Researcher: The target is a bacterial MaoC-like domain-containing protein: MDRYWDDLRVGECWTSAPFTVSAEEIVAFGRAYDPQPMHTDPAAAARGRFGGLIASGWHVAALAMRAFVGAKPFGDTPLLGIGVDELRWLKPVRPGDELTVRREVIELKRSESKPDRGMVRTRGTVTDGSGETVMTVEVLTQMPLRPTGP

The starting binder is an antibody Fv: VH: EVQLVQSGAEVKKPGASVKVSCKASGYKLFYMNIHWVRQAPGQGLEWIGGIIISMDTTKYRQKFQGRVTMTADTSTSTVYMELSSLRSEDTAVYYCARVYRNLYEGGVIDALYVWGQGTLVTVSS VL: DVQVTQSPSSLSASVGDRVTITCRSSQSVKTPGGKILFSWYLHKPGKAPQLLIYEVSNRLSGVPDRFSGSGSGTDFTLTISSLQPEDFATYYCMQRYKMSITFGQGTKVEIK

This is the structural model for those sequences.
């Protein structure tokens, strides 16, 4: 479905289906990108501050992006990530936790220098099955305007 | 320090509605999960429902479904609970409470750790 | 829905007594991460409830050592090892599961 910057509205939101992450996925991501024992070694994690294996915060951010990209709530039009603001990891994510992602358009601004595109600021939220917020972020993306031909 | 301050006492007639406010300070309301609990005279604590402000999601105890609405206004840092079709058995002290202190607020507490002072609602004919 | 039965409904005790209050959940509930979100509260007339114990056995900072919580599965216990004059109050257990909250009926602890 073709959606463009000019099809979006402030206040528009999307919410994912619930999903989980396995211990194996957590360890694999940790080993590749955040190799701290609390993300990679269940025995060490169990003795540590969190009492068990937890996902890297970066992994939680990646999972939120995967859910968004996979559902394509803004259509198939390419989205260019420009930055993130106010990224907060508020609660540990453990193997099997049920996660839900919400993304809300909070600001739309047409580019002043490029007439074929605009900026979209969204607020992303991840919650667990207990209803607690595990992560929040504002994502700034660049998105094309609808082409006017030919 | 997170604090919750509620609106003052209310006297209502049967069939009316009441809207109790709960103003949060010390942390952004957006990150909060706020629950409402009441105690009728001579009774125990009774959960009414809760609101996840960041997800704009509510859950109500089935007993109150259809009579209660919880809303939040992040610009004023205030949560509201509105109870309609009041009956004499709705006479109670109503509390707002925050569940869960997150990791970055000085360590995790997964319980109702901050409470408002309570609001007495009296329903009398 | 989870139901929680608290007993006794009241008890009389003297300063220095060991007091035990129990709660039973209708079902064993854990988060997928294995946490049991079970907590205990103290409530005095004219005041808001106060958290004592969270996640079964964790004492809130500032709560005296005489308060302890224990339990597993469906059975949970609050113990006051040596009752003090300020401990005469009504105590509530609370089970949290998903977004839902269930309180026990309460236990009024009275001076003998």
């Amino acid at each position: 479905m073709d959606r463009y910057w000019d099809d979006l509205r402030v206040g528009e939101c999307w919410t994912s289906a619930p999903f989980t992450v396995s211990a194996e996925e957590i360890v694999a991501f940790g080993r590749a990108y955040d190799p701290q024992p609390m993300h990679t070694d269940p025995a060490a994690a169990a003795r540590g501050r969190f009492g068990g294996l937890i996902a890297s915060g970066w992994h939680v951010a990646a999972l939120a992006m995967r859910a968004f990209v996979g559902a394509k709530p803004f259509g198939d039009t390419p989205l260019l990530g420009i930055g993130v603001d106010e990224l907060r990891w508020l609660k540990p994510v453990r193997p099997g936790d049920e996660l839900t992602v919400r993304r809300e358009v909070i600001e739309l601004k047409r580019s002043e220098s490029k007439p074929d595109r605009g900026m979209v600021r969204t607020r992303g939220t991840v919650t667990d099955g207990s209803g607690e917020t595990v992560m929040t972020v504002e994502v700034l993306t660049q998105m094309p305007l609808r082409p006017t031909g030919p | 320090e997170v604090q919750l301050v509620q609106s003052g006492a209310e006297v209502k007639k049967p069939g009316a509605s009441v809207k109790v406010s709960c103003k949060a300070s010390g942390y952004k309301l957006f990150y909060m999960n706020i629950h409402w609990v009441r105690q009728a005279p001579g009774q125990g604590l009774e959960w009414i429902g809760g609101i996840i402000i960041s997800m704009d999601t509510t859950k109500y105890r089935q007993k109150f479904q259809g009579r209660v609405t919880m809303t939040a206004d992040t610009s004023t840092s205030t949560v509201y609970m509105e109870l309609s079709s009041l009956r004499s058995e709705d006479t109670a002290v109503y509390y707002c409470a925050r569940v869960y202190r997150n990791l970055y607020e000085g360590g995790v507490i997964d319980a109702l750790y901050v409470w408002g002072q309570g609001t007495l609602v009296t329903v009398s004919s | 829905d989870v139901q929680v039965t608290q007993s006794p409904s009241s008890l009389s005790a003297s300063v220095g007594d060991r007091v035990t209050i129990t709660c039973r959940s209708s079902q064993s509930v854990k988060t997928p991460g294995g946490k049991i979100l079970f907590s205990w509260y103290l409530h005095k007339p004219g005041k808001a409830p106060q958290l004592l114990i969270y996640e079964v056995s964790n004492r809130l900072s500032g709560v005296p050592d005489r308060f302890s919580g224990s339990g597993s599965g469906t059975d949970f216990t609050l113990t006051i090892s040596s009752l003090q004059p300020e401990d005469f109050a009504t105590y509530y257990c609370m089970q949290r599961y998903k977004m839902s909250i269930t309180f026990g009926q309460g236990t009024k602890v009275e001076i003998k």

Numbering each chain sequentially, how does it sit?

Modeller: All structures and binding effects here are computed predictions, with no laboratory measurement behind them. VH Y31 and CDR-H3 gather around target L90, while VH M55 in CDR-H2 lies across target strand residues T100, R102, T125 and T127. Salt bridges join VH D110 to target K91 and VL R96 to target E132. VL P32 in CDR-L1 rests against a target loop at G96 and D97.

Researcher: With that as the baseline, what do VH M55Y and VL K98L do?

Modeller: Predicted affinity is much lower. The mutant has no reliable modelled placement, so its contacts are unknown. A rigid tyrosine ring may fit the strands less well than flexible methionine, but the CDR-L3 swap also removes a lysine that grazes target G129 and S130. Either could contribute.

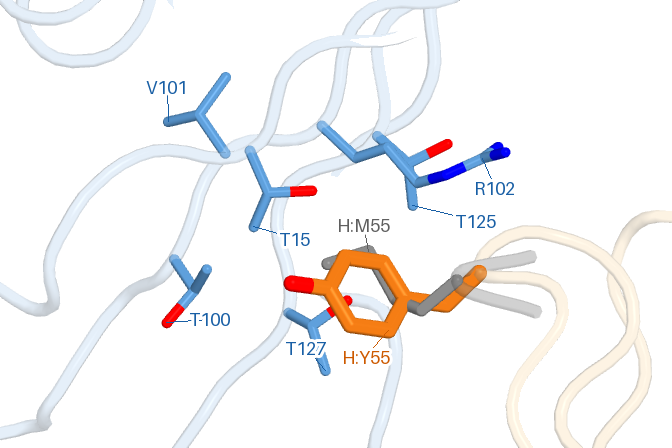
VH M55Y near target T100, R102, T125 and T127, with the old side chain gray, the new one orange and target residues blue. Dashes in these pictures mark polar contacts in a single prediction; a bond that most other predictions lack is treated as absent in the text.

Researcher: What about VL T31D with VL P32Y?

Modeller: That pair is expected to hurt badly, and again no dependable complex emerges. In the baseline, VL T31 just brushes target S130, and the proline meets target G96 and D97. Added bulk, or negative charge near that acidic loop, could be responsible.

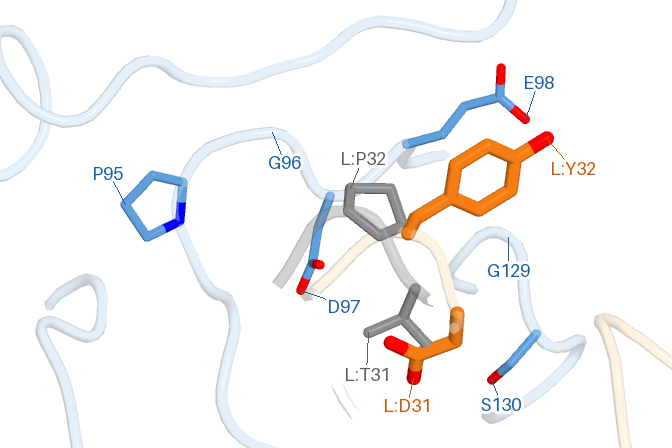
VL P32Y and T31D beside target G96, D97, E98 and S130.

Researcher: And VH Y31E with VL P32T?

Modeller: Predicted affinity increases, making this the baseline. In CDR-H1, glutamate keeps the tyrosine's contacts with target L90 and T136, adding a salt bridge to target R88 and a hydrogen bond to T136. VH K28 also pairs with target E86. VL T32 gives up target G96 but hydrogen-bonds to D97. The charge pairing is a plausible cause, though this mutant cannot separate the swaps.

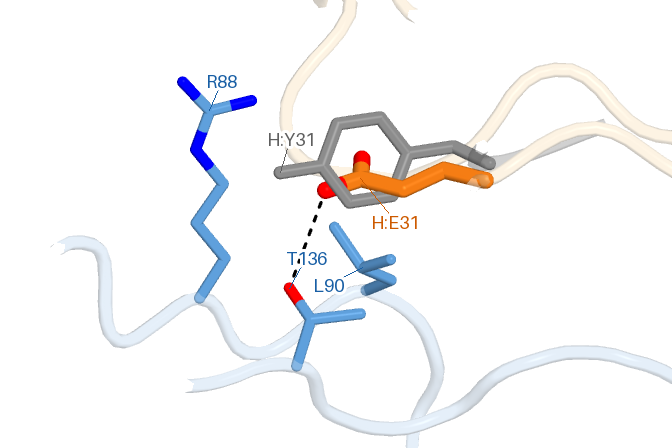
VH Y31E with target R88, L90 and T136.

Researcher: What happens with the reversal VH E31Y alone?

Modeller: Predicted affinity decreases sharply, so glutamate stays. Tyrosine touches only target T136, and the salt bridges to target R88 and E86 both disappear. This isolates VH E31 as valuable, probably because its carboxylate complements R88 and makes that positive neighbourhood more tolerable for VH K28.

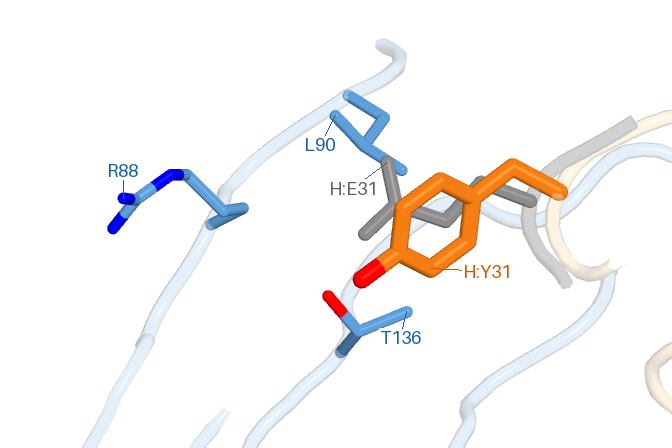
VH E31Y with target R88, L90 and T136.

Researcher: How does VH M55F fare?

Modeller: It is expected to hurt greatly. Methionine's fit across the strands gives way to a complex that cannot be modelled with confidence. Phenylalanine is also hydrophobic, so I infer that shape and flexibility matter here.

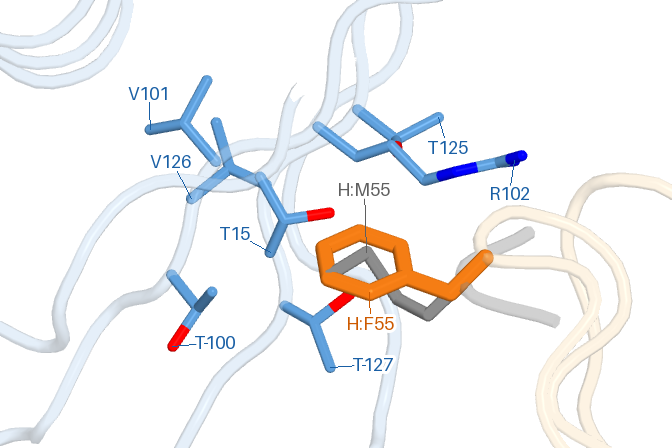
VH M55F among target T100, R102, T125 and T127.

Researcher: What about VH N33T with VL T32P?

Modeller: Predicted affinity is higher, and both swaps enter the baseline. In CDR-H1, asparagine's hydrogen bond to target E132 is replaced by threonine's to the backbone of target G131. The restored VL proline trades a hydrogen bond to target D97 for a fit against G96 and D97. Elsewhere, the VH S54 backbone bonds to target T125, while VH E31 lets go of target T136. A shorter polar side chain or a stiffer loop might improve the seating, but neither earns separate credit.

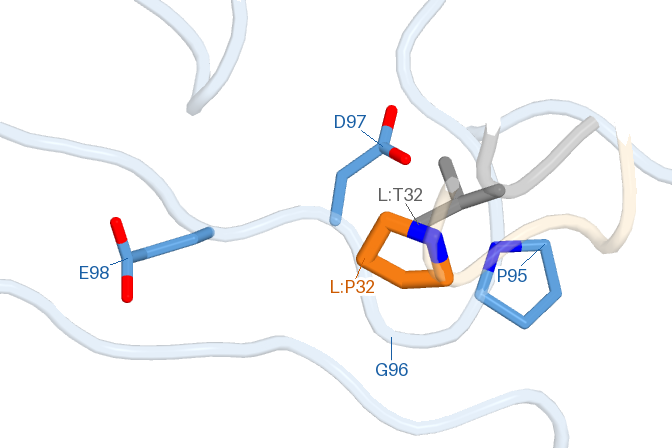
VL T32P beside target P95, G96, D97 and E98.

Researcher: And VH K28H with VH R101F?

Modeller: This mutant has lower predicted affinity. Histidine in CDR-H1 loses the salt bridge to target E86 and only skims R88. In CDR-H3, arginine's contact with target L90 gives way to phenylalanine's with target K91 and E132. VH S54 shifts its backbone bond from target T125 to R102, and CDR-H3 also reaches target R49 and P92. Those gains may not repay the lost charge pair.

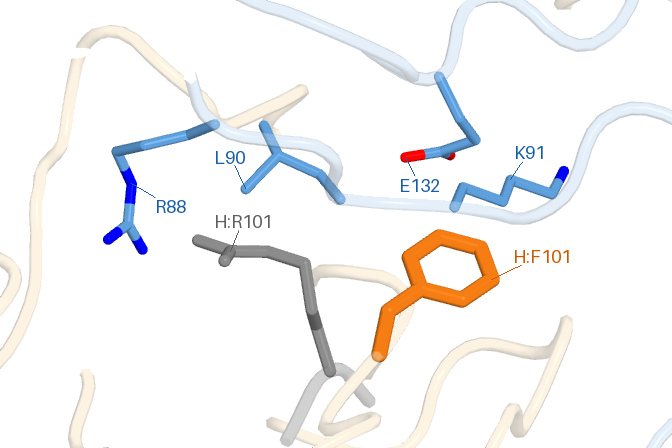
VH R101F near target R88, L90, K91 and E132.

Researcher: What do VH S54G and VH L103F do together?

Modeller: They are expected to hurt. Phenylalanine in CDR-H3 extends leucine's contact with target L90 to F50 and P92. Glycine in CDR-H2 makes backbone bonds to target R102 and T125, but loses serine's snug contact with T125 and its hydrogen bond to target T133. That loss may outweigh the broader aromatic contact, or the ring may carry its own cost.

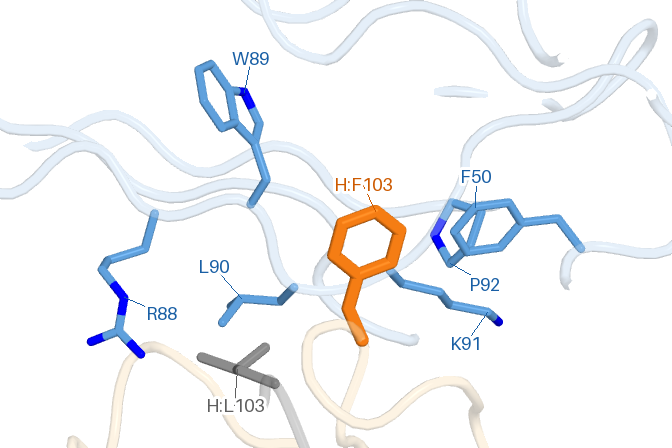
VH L103F beside target F50, L90 and P92.

Researcher: How about VH M55Q?

Modeller: Predicted affinity is far lower. Glutamine still lies against target R102 and T127 and hydrogen-bonds to T125 and T127, but loses methionine's close fit with T100 and T125. VH F30 picks up contact with target T125. Burying an amide means stripping away water, a cost the new bonds probably fail to cover.

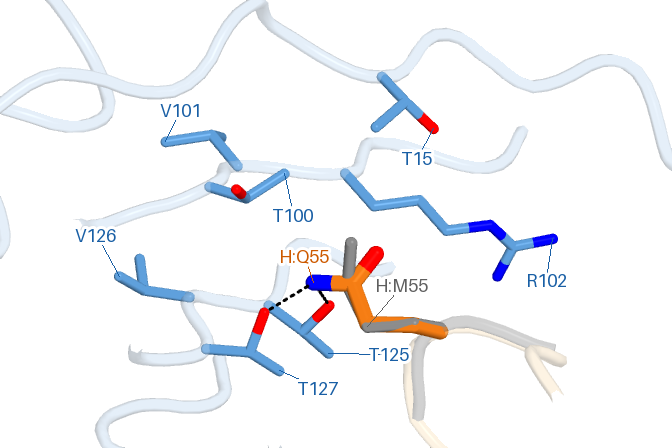
VH M55Q among target T100, R102, T125 and T127.

Researcher: And VH F30L together with VH M55Q?

Modeller: Predicted affinity decreases against the baseline. Leucine in CDR-H1 keeps phenylalanine's contact with target R123 but loses T136. Glutamine again covers less of the strands, now bonding to target T127 and the T100 backbone. The drop is milder than with glutamine alone, so leucine may soften it, though the contacts do not clearly show why.

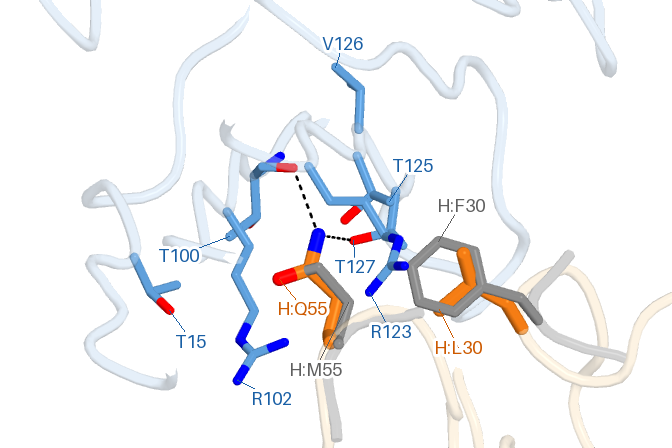
VH M55Q and F30L with target T100, R102, R123, T125 and T127.

Researcher: What if VH M55Q comes with VL P32S?

Modeller: The combination is expected to hurt severely. Glutamine retains only target R102 and T127. Serine replaces proline's fit against target G96 and D97 with hydrogen bonds to the backbone of G96 and E98. Since glutamine alone is already very costly, serine's share is unclear.

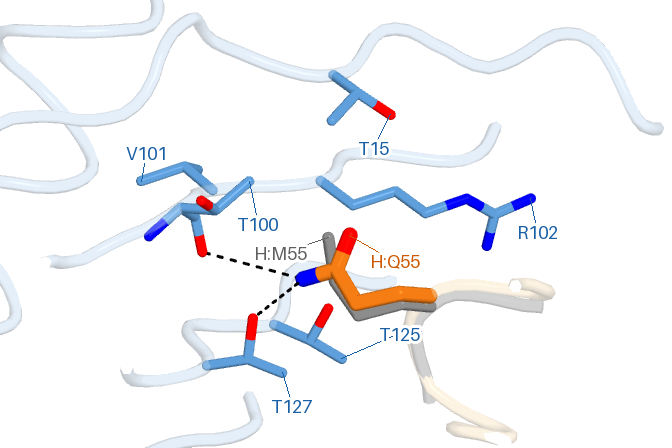
VH M55Q near target T100, R102, T125 and T127.

Researcher: What about VH R101E with VL L37K?

Modeller: Predicted affinity decreases steeply. Glutamate loses arginine's contact with target L90 and finds no lasting partner. In CDR-L1, where leucine hardly reaches target S130, lysine hydrogen-bonds to it but sits near target K91, suggesting repulsion. The VH S54 backbone bond to target T125 and the VL P32 contact with target D97 also go.

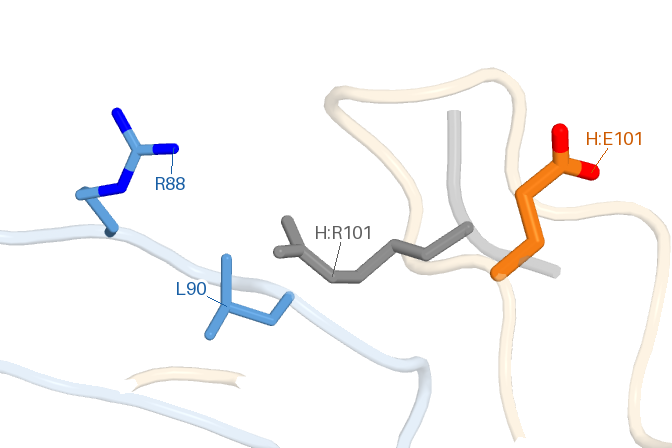
VH R101E beside target R88 and L90.

Researcher: And VH S54Q with VL L37V?

Modeller: Here predicted affinity is much lower. Glutamine keeps serine's contacts with target T125 and T133, but its backbone bond moves to target R102. Valine loses leucine's faint touch on target S130. VH E31 regains target T136, while VH M55 slips off target T125, so the longer glutamine may disturb its neighbour.

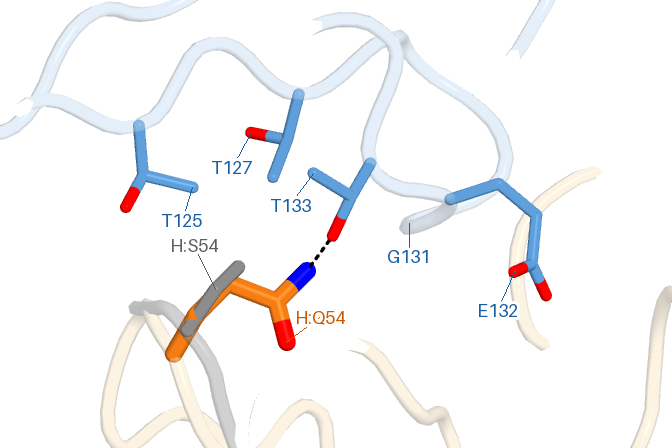
VH S54Q near target T125, T127 and T133.

Researcher: What does VH Y27F do?

Modeller: It is expected to help, and joins the baseline. This CDR-H1 tyrosine only grazes target R88, and phenylalanine has no persistent target contact, so the interface does not explain the gain. Removing the hydroxyl might help the loop settle.

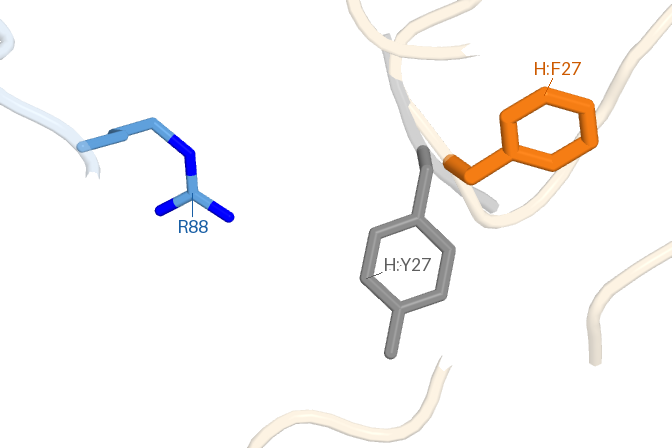
VH Y27F with target R88.

Researcher: Which design is best overall?

Modeller: The one carrying VH Y27F, Y31E and N33T, with VL as it starts. Its modelled interface is confident, and its predicted affinity is far higher than the starting design's: VH: EVQLVQSGAEVKKPGASVKVSCKASGFKLFEMTIHWVRQAPGQGLEWIGGIIISMDTTKYRQKFQGRVTMTADTSTSTVYMELSSLRSEDTAVYYCARVYRNLYEGGVIDALYVWGQGTLVTVSS VL: DVQVTQSPSSLSASVGDRVTITCRSSQSVKTPGGKILFSWYLHKPGKAPQLLIYEVSNRLSGVPDRFSGSGSGTDFTLTISSLQPEDFATYYCMQRYKMSITFGQGTKVEIK

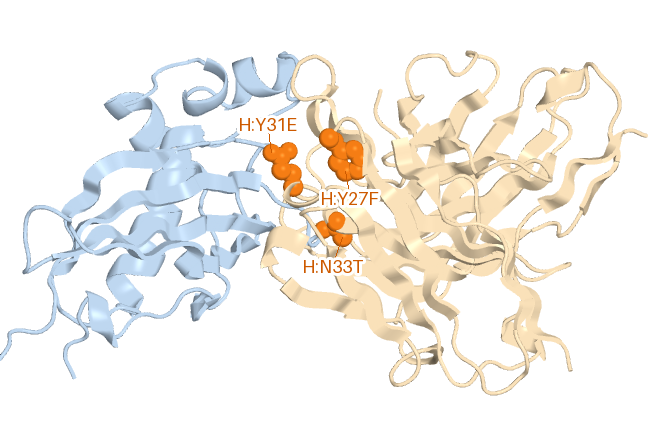
The whole final complex, with the target pale blue, the binder pale orange and side chains differing from the start as orange spheres.

Researcher: So what does this target want from a binder?

Modeller: The predictions most clearly favor glutamate at VH 31, facing target R88, and flexible, nonpolar methionine at VH 55, across the threonine-rich strands. They also prefer phenylalanine to tyrosine at VH 27. Paired swaps give weaker support to a positive VH K28 opposite target E86, small polar VH T33 and S54 near target G131 and T133, and compact VL P32 against target G96. VH L103 covers target L90, while the salt bridges from VH D110 to target K91 and VL R96 to target E132 persist, though neither is tested by a swap.

The predictions argue against aromatic rings or glutamine at VH 55 and tyrosine at VH 31. More tentatively, they disfavor glycine or glutamine at VH 54 and added positive charge near target K91. Extra hydrogen bonds alone are no assurance of higher predicted affinity.